The surface this antibody Fv covers on the waprin-like protein of Tetramorium bicarinatum is mostly loop, with a short helix and a little strand.

Target sequence: QLFNKSGNCPMRNTVTSCTPRCIGDGECSSNQKCCPNKCGTTSCANSSPLNTGSDGGYKGSSNQQAVYCNGVKCAAYEKCQYDRNTRRDKCTRV

Starting binder: VH: QVQLVQSGAEVKKPGASVKVSCKASGYTFTSYAIHWVRQAPGQGLEWMGYIFPGSGNTKYNEKFRGKATMTSDTSASTAYMELSSLRSDDTAVYYCARSKKGTMGLAYWGQGTTVTVSS VL: DIVMTQSPSTLSASVGDRVTITCKASQDVVDFVAWYQQKPGKAPKLLISDATNLQSGVPSRFSGSGSGTEFTLTISSLQPDDFATYFCQQHFSLLFTFGQGTKLEIK

Modelled complex:
Amino acid sequence: QLFNKSGNCPMRNTVTSCTPRCIGDGECSSNQKCCPNKCGTTSCANSSPLNTGSDGGYKGSSNQQAVYCNGVKCAAYEKCQYDRNTRRDKCTRV
Amino acid sequence: QVQLVQSGAEVKKPGASVKVSCKASGYTFTSYAIHWVRQAPGQGLEWMGYIFPGSGNTKYNEKFRGKATMTSDTSASTAYMELSSLRSDDTAVYYCARSKKGTMGLAYWGQGTTVTVSS
Amino acid sequence: DIVMTQSPSTLSASVGDRVTITCKASQDVVDFVAWYQQKPGKAPKLLISDATNLQSGVPSRFSGSGSGTEFTLTISSLQPDDFATYFCQQHFSLLFTFGQGTKLEIK
Repeated sequence: QLFNKSGNCPMRNTVTSCTPRCIGDGECSSNQKCCPNKCGTTSCANSSPLNTGSDGGYKGSSNQQAVYCNGVKCAAYEKCQYDRNTRRDKCTRV
Repeated sequence: QVQLVQSGAEVKKPGASVKVSCKASGYTFTSYAIHWVRQAPGQGLEWMGYIFPGSGNTKYNEKFRGKATMTSDTSASTAYMELSSLRSDDTAVYYCARSKKGTMGLAYWGQGTTVTVSS
Repeated sequence: DIVMTQSPSTLSASVGDRVTITCKASQDVVDFVAWYQQKPGKAPKLLISDATNLQSGVPSRFSGSGSGTEFTLTISSLQPDDFATYFCQQHFSLLFTFGQGTKLEIK
């Protein structure tokens, strides 16, 4: 049984509400996803209609779409992922 | 009302393994992570990791990577933690816990499972 | 890992005293700190989440304060039921860490 809801997280720095805190989408109201936020944590946010990626509000992208991670533009074929070594989301090659 | 009920005390010899269970009730099991916390005799609390039962996603404290394996059975609303290659310093009380909705503060705790490793 | 350092390790006090326990984080954790009470043989009990949010059923003599790197749990007038061990915990990172604990004893 999957608890990754469809839709996309918005860009991290546009998620200005740092509550309700969550680990996964199942903790959030029916249409909300658990998304990275401006506090450097994750909270429930409305899904984005923009195709920005499924995790962290970013995904690896083509030339048609910029991917941002903690305010940093990711290179092509990078996506915004949590890095356990730095305990922050960062652009990570796929 | 949320309840977490753990399996009973275990006595093991060094080198054995043990699997502790945590049966959840009173909420949608697949909607919240189950955290595992250990407490060695006379010592403080150590967070070991969590499993998110719906997705199966886990996160481990590096201290316990390779020692602990966290799994779940969604049909039984039960989380498990297996400890391998037991040593005497694995003797502790092991708790499962769940956060309160909207915060990561751990509001719901199992009663604890005492694991004793002695030769 | 974010290290949480509690002080003091042991605190002796009398009923009626005002008691303060401090927790220092090794980095900015905003207000994502919880406080727990634990009595011998029992699971920890959440007292305060998010630095200041008193949990339901917890007496109002308990309060929390702080932000950033320094946090305080205060018991305004100590009662016999309050002699226990107290832990702070950061929940900013999903790699949770606890303080070492403060044992509050009868003087």

Numbering is sequential along each chain, and binder residues are marked heavy or light. All structures and outcomes here are computed predictions, so real binding may differ. Each mutant is made from, and compared with, the best design so far, called the incumbent.

## Heavy Phe52→Tyr

Q: If heavy Phe52→Tyr were built, would it beat the starting design at binding?

A: Most likely yes, by prediction, and it becomes the incumbent. Phenylalanine lies against target Ile23, Gly24 and Glu27. Tyrosine keeps Gly24, trades the others for target Phe3, and hydrogen-bonds to the backbone of target Gly26. Its hydroxyl plausibly anchors the ring at the short helix.

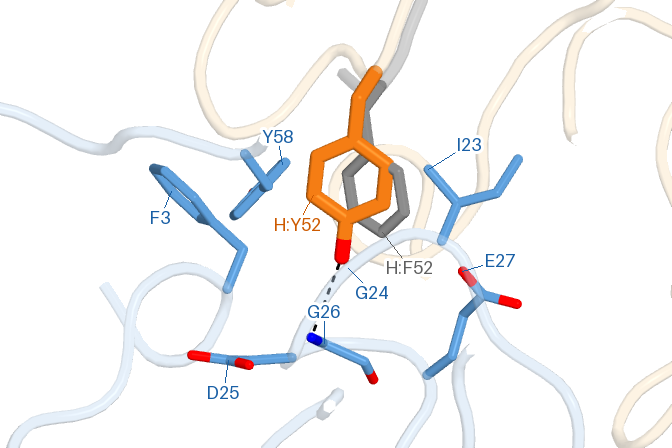
Heavy Phe52→Tyr, with the old side chain gray, the new one orange, and target residues including Phe3, Gly24 and Gly26 blue. Each close-up shows one of several predicted models, with close polar atoms joined by dashes; the text goes by what most predictions agree on, which may be fewer bonds.

## Heavy Ser55→Trp

Q: In what direction, if any, would heavy Ser55→Trp move binding?

A: Downward, in the prediction, so serine stays. Serine touches target Phe3, while tryptophan also reaches target Asn4 and Lys59 and hydrogen-bonds to the backbones of target Tyr58 and Lys59. However, heavy Tyr50 leaves target Ile23, and light Phe92 loses its backbone bond to target Arg21. The bulky ring may gain peripheral contacts at the expense of central ones.

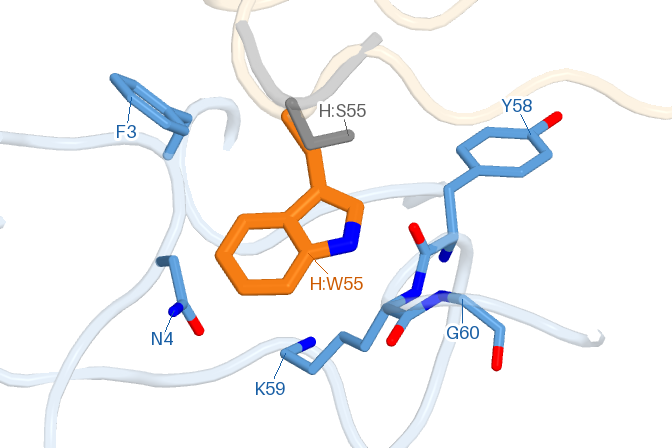
Heavy Ser55→Trp with target Phe3, Asn4, Tyr58 and Lys59.

## Light Phe32→Asp

Q: Does light Phe32→Asp compromise binding relative to the incumbent?

A: No, it is predicted to match the incumbent, which stays. The ring rests against target Arg21 and Thr41, whereas aspartate forms a salt bridge with that arginine. Charge pairing seems to repay the lost packing without surpassing it.

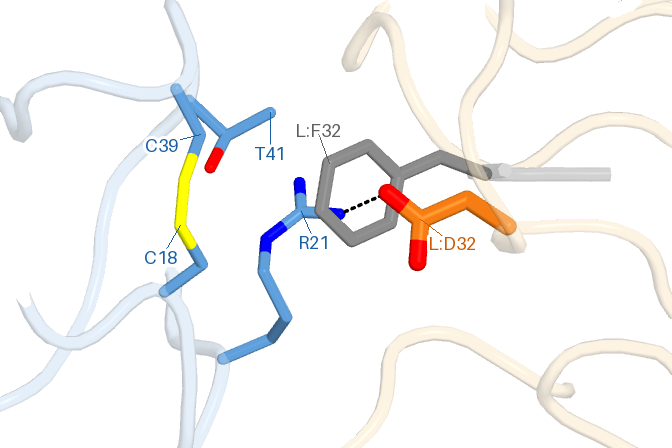
Light Phe32→Asp with target Arg21 and Thr41.

## Heavy Asn57→Asp

Q: Could you help me check whether heavy Asn57→Asp makes a better binder?

A: The two are on par in predicted binding, so asparagine stays. Neither side chain holds a lasting contact with the target, which probably leaves the new charge without a partner.

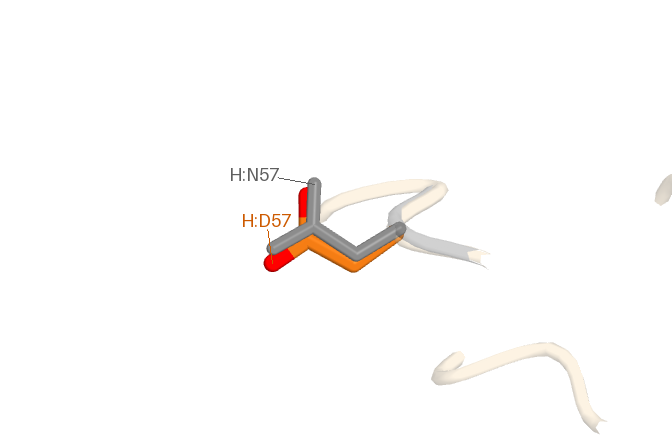
Heavy Asn57→Asp, with no target residue close enough to draw.

## Heavy Met104→Leu

Q: Assuming heavy Met104→Leu were built, would it outbind the incumbent?

A: Yes, it is expected to, and leucine is carried forward. Both side chains sit against target Arg21, Cys22 and Ile23, and light Phe32 now also meets target Thr19. Leucine, branched and less flexible, may fill this CDR-H3 site while giving up less freedom of movement.

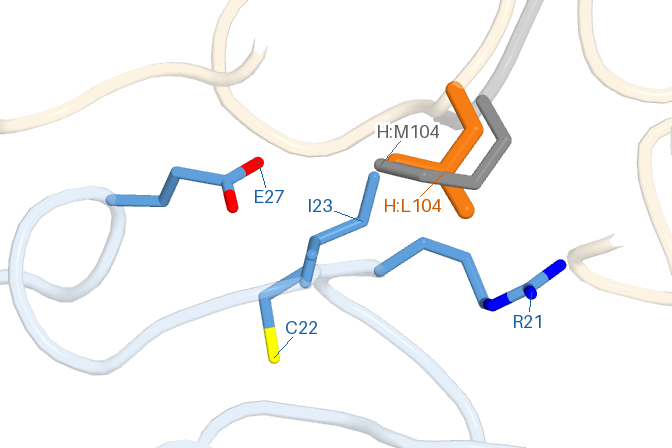
Heavy Met104→Leu with target Arg21, Cys22 and Ile23.

## Heavy His35→Met/Tyr52→Glu

Q: Which way, if any, would heavy His35→Met/Tyr52→Glu move binding?

A: Sharply downward, by prediction, and neither is kept. Heavy position 35 only grazes target Ile23 with either residue. Glutamate at heavy 52 meets Ile23 too, but gives up target Gly24 and the bond to target Gly26, and the binder shifts. An acid near target Asp25 and Glu27 may be unwelcome, though the paired replacements cannot be judged separately.

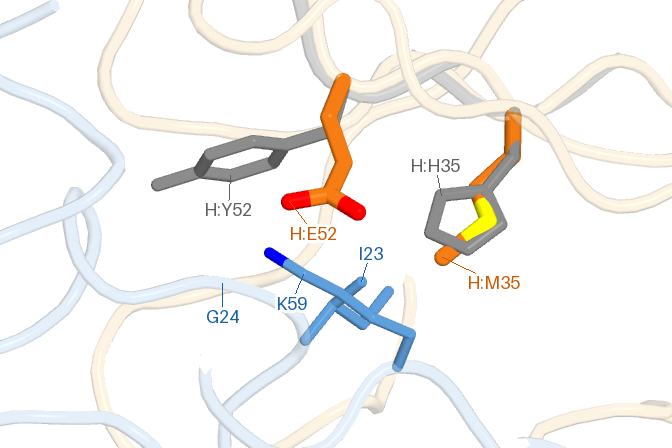
Heavy His35→Met/Tyr52→Glu with target Ile23, Gly24 and Lys59.

## Heavy Gly54→Ser

Q: Does heavy Gly54→Ser weaken binding?

A: No, computed binding is about the same, and glycine stays. Glycine brushes target Phe3, while serine has no consistent partner. A small side chain appears tolerable here in CDR-H2. A new salt bridge from light Asp28 to target Arg84 brings no evident net benefit.

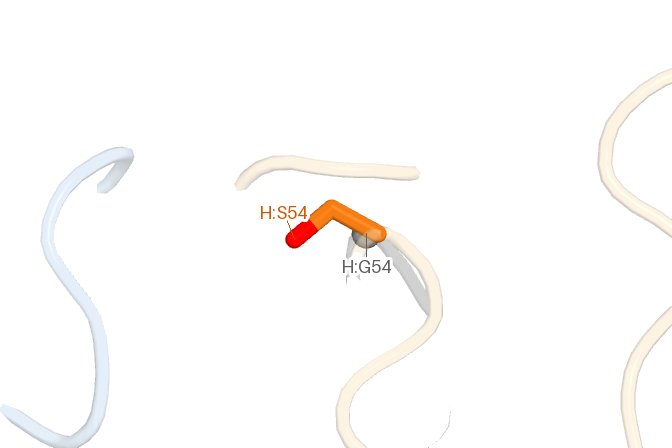
Heavy Gly54→Ser, with no target residue near enough to show.

## Heavy Gly102→Leu/light Phe32→Gln

Q: Is the heavy Gly102→Leu/light Phe32→Gln mutant a better binder than the incumbent?

A: No, it is modelled as poorer and is set aside. The backbone bond from heavy 102 moves from target Arg21 to Glu27, and leucine leans on target Cys28 and Ser29. Glutamine keeps target Thr19 and Arg21 but loses Cys18 and Thr41. The binder shifts, and heavy Tyr52 loses its bond to target Gly26. Displaced anchors may explain the decline, and either replacement could be responsible.

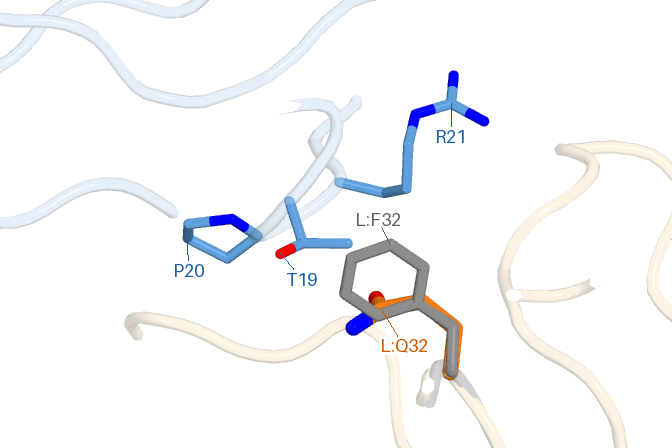
Light Phe32→Gln with target Thr19, Pro20 and Arg21.

## Heavy Tyr50→Val

Q: If heavy Tyr50→Val were made, would it beat the incumbent?

A: Probably not; it is predicted to fall short, so tyrosine stays. The ring presses against target Ile23, which valine scarcely reaches. Being hydrophobic seems insufficient here without the length to cover that isoleucine.

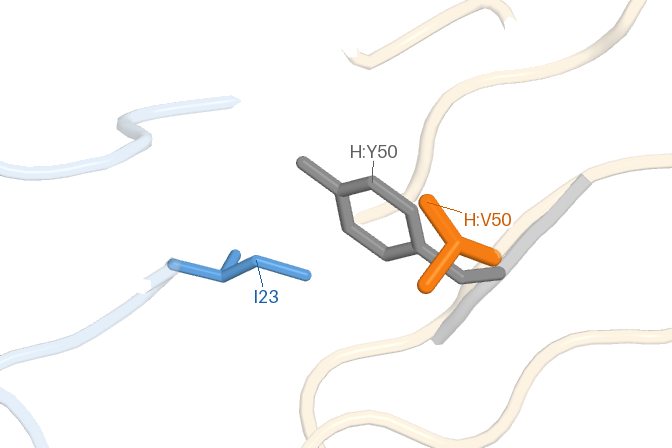
Heavy Tyr50→Val with target Ile23.

## Light Phe92→Met

Q: In what direction, if any, would light Phe92→Met shift binding?

A: Downward, as modelled, and phenylalanine remains. Both residues contact target Thr41 and bond through their backbone to target Arg21, so the contacts do not explain the loss. A rigid ring may simply fit this CDR-L3 site better than a flexible chain.

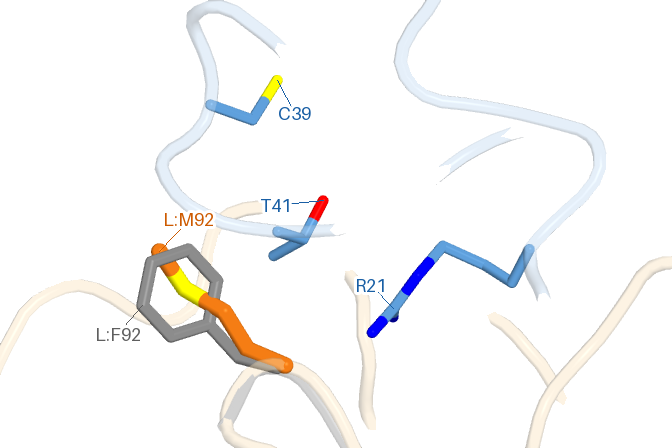
Light Phe92→Met with target Arg21, Cys39 and Thr41.

## Heavy Gly105→Asp

Q: Does heavy Gly105→Asp compromise binding?

A: No, it is expected to match the incumbent and is not adopted. Neither residue engages the target steadily. Target Arg21 gains a hydrogen bond from light His91 and loses its bond to light Phe92, perhaps an even exchange.

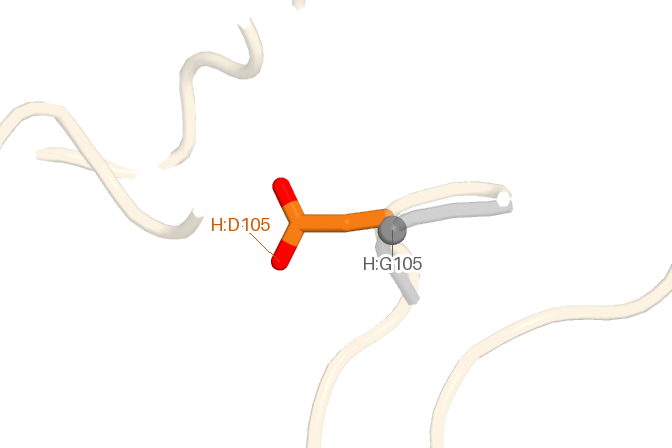
Heavy Gly105→Asp, with no target residue within drawing range.

## Heavy Ser31→Arg/Ser55→Thr

Q: Could you check whether heavy Ser31→Arg/Ser55→Thr binds better than the incumbent?

A: It is the better binder by prediction, and both replacements are carried forward. Arginine keeps serine's contact with target Gly26, reaches target Leu2 and makes a backbone-to-backbone bond with target Glu27. Threonine only skims target Phe3 and Asn4, where serine rested on Phe3. Heavy Thr30 now meets that ring, and heavy Ala33 meets target Ile23. Closer seating of CDR-H1 may be the benefit, but neither replacement can be credited alone.

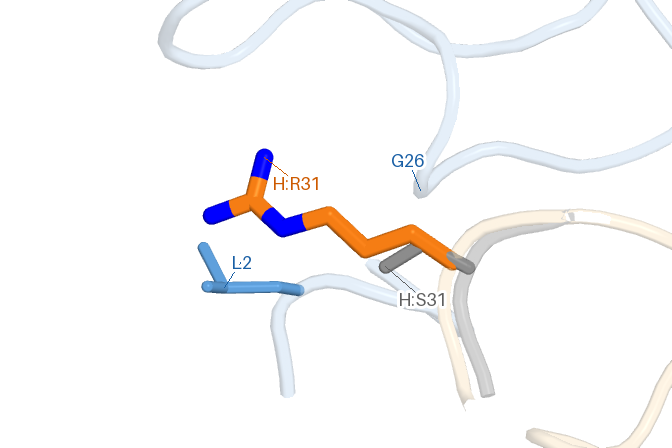
Heavy Ser31→Arg with target Leu2 and Gly26.

## Heavy Asn57→Asp beside Thr55

Q: Built into this incumbent, would heavy Asn57→Asp improve binding?

A: Probably not; the two are predicted to be even, and asparagine stays. As before, neither residue settles against the target, which suggests that this position contributes little directly.

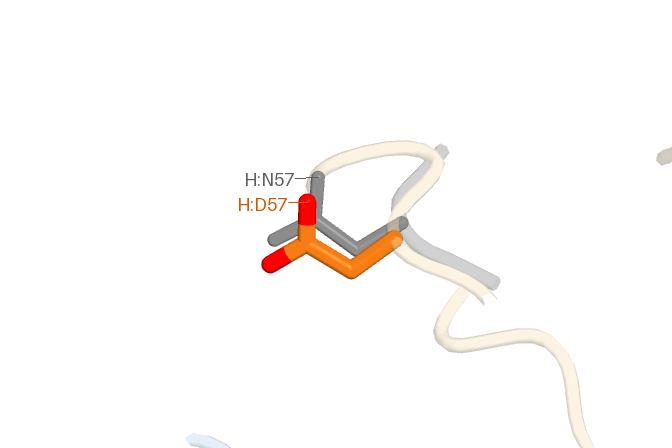
Heavy Asn57→Asp, with no target residue close enough to appear.

## Heavy Gly54→Pro

Q: Which way, if any, would heavy Gly54→Pro move binding?

A: Downward, the prediction says, so glycine is retained. Proline meets target Phe3 more fully than glycine does, but heavy Tyr52 loses that ring, heavy Arg31 leaves target Leu2, and heavy Lys101 loses a hydrogen bond to target Ser29. Proline's restricted backbone may reshape the loop and disturb the wider fit.

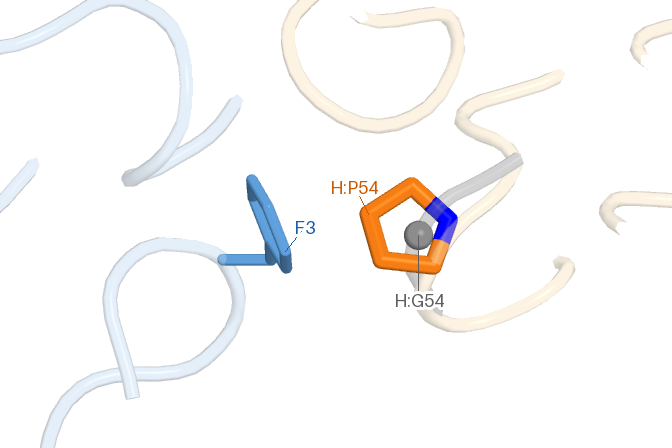
Heavy Gly54→Pro with target Phe3.

## Heavy Gly54→Val/Gly102→Tyr

Q: Does heavy Gly54→Val/Gly102→Tyr compromise binding?

A: Yes, predicted binding suffers, and both glycines stay. Valine closes on target Phe3, and tyrosine adds target Pro20 while keeping the backbone bond to target Arg21. The contacts lost elsewhere are those lost with proline. This hints at crowding around heavy 54, although the tyrosine may contribute too.

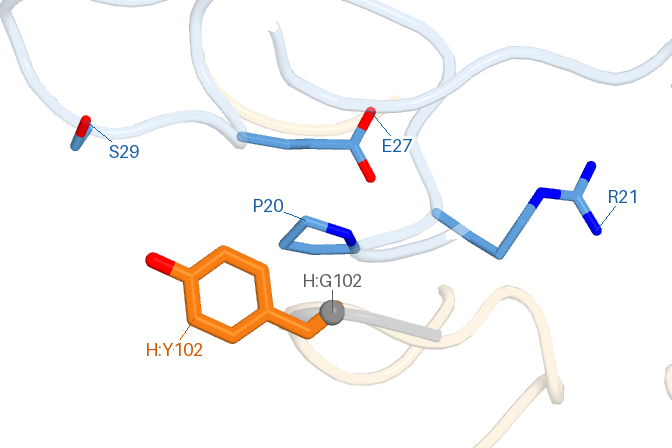
Heavy Gly102→Tyr with target Pro20, Arg21, Glu27 and Ser29.

## Heavy Tyr32→Arg/Tyr52→Leu

Q: Is heavy Tyr32→Arg/Tyr52→Leu a better binder than the incumbent?

A: No, it is computed to be poorer and is dropped. Arginine turns a packing contact with target Glu27 into a salt bridge. Leucine lies against target Ile23 and Gly24, but loses target Phe3 and the bond to target Gly26. The charge pair apparently cannot offset the losses, though neither replacement is tested alone.

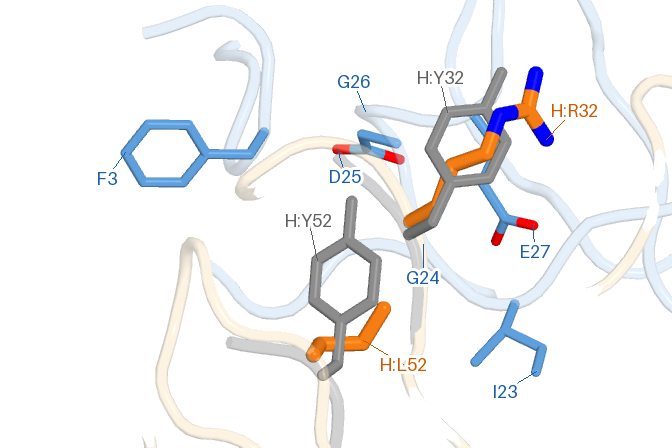
Heavy Tyr32→Arg/Tyr52→Leu with target Phe3, Ile23, Gly24, Gly26 and Glu27.

## Heavy Tyr52→Met

Q: Assuming heavy Tyr52→Met were built, would it beat the incumbent?

A: Probably not; its modelled binding falls short, and tyrosine stays. Methionine settles on target Ile23, abandoning target Phe3, Gly24 and the bond to Gly26. Together with the phenylalanine comparison, this suggests that the site favors a ring bearing a hydroxyl over hydrophobic bulk alone.

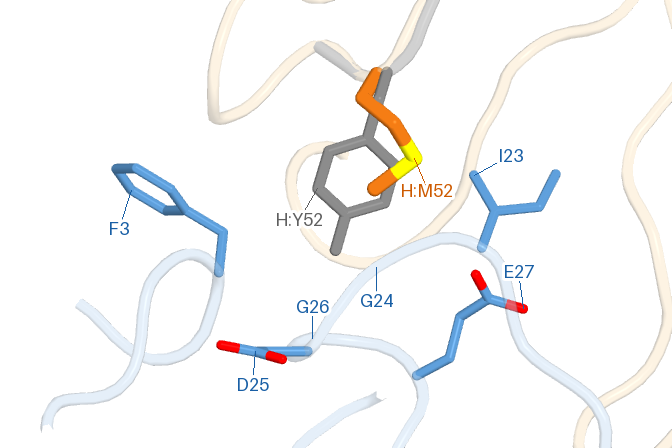
Heavy Tyr52→Met with target Phe3, Ile23, Gly24 and Gly26.

## What the target wants

The best design overall carries heavy Ser31→Arg/Phe52→Tyr/Ser55→Thr/Met104→Leu with an unchanged light chain. It is predicted to bind far better than the start, and its interface is modelled with moderate confidence.

Final binder: VH: QVQLVQSGAEVKKPGASVKVSCKASGYTFTRYAIHWVRQAPGQGLEWMGYIYPGTGNTKYNEKFRGKATMTSDTSASTAYMELSSLRSDDTAVYYCARSKKGTLGLAYWGQGTTVTVSS VL: DIVMTQSPSTLSASVGDRVTITCKASQDVVDFVAWYQQKPGKAPKLLISDATNLQSGVPSRFSGSGSGTEFTLTISSLQPDDFATYFCQQHFSLLFTFGQGTKLEIK

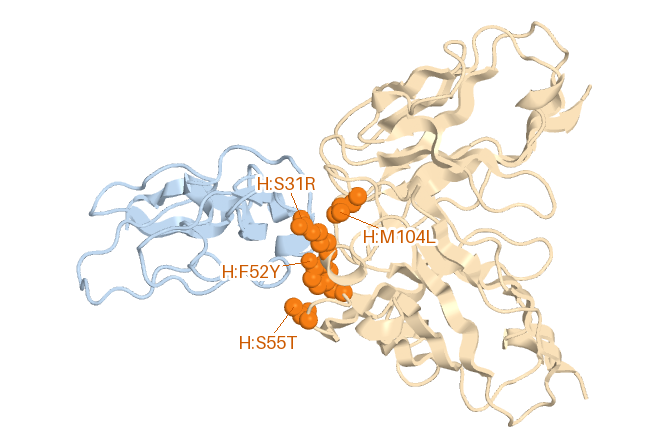
The whole final complex, with the target pale blue, the binder pale orange and the side chains that differ from the start as orange spheres.

The predictions favor a binder centred on the target stretch from Arg21 to Glu27. At the helix they favor tyrosine at heavy 52, bonding to the backbone of target Gly26. Around target Ile23 they favor leucine over methionine at heavy 104 and the long reach of heavy Tyr50, with heavy Ala33 and light Leu94 alongside. Target Arg21 is held by the backbones of heavy Gly102, light His91 and light Phe92, the last preferred to methionine, while light 32 accepts either phenylalanine or aspartate. Near the target's N-terminus, heavy Arg31 and Thr55 are favored as a pair.

The predictions disfavor giving up heavy Tyr52, shortening heavy 50, and placing tryptophan at heavy 55 or proline at heavy 54. Bulk at heavy 102 is suspect, though seen only in paired replacements, and acids at heavy 57 or 105 add nothing. New contacts at the edge are not expected to help when they displace established ones.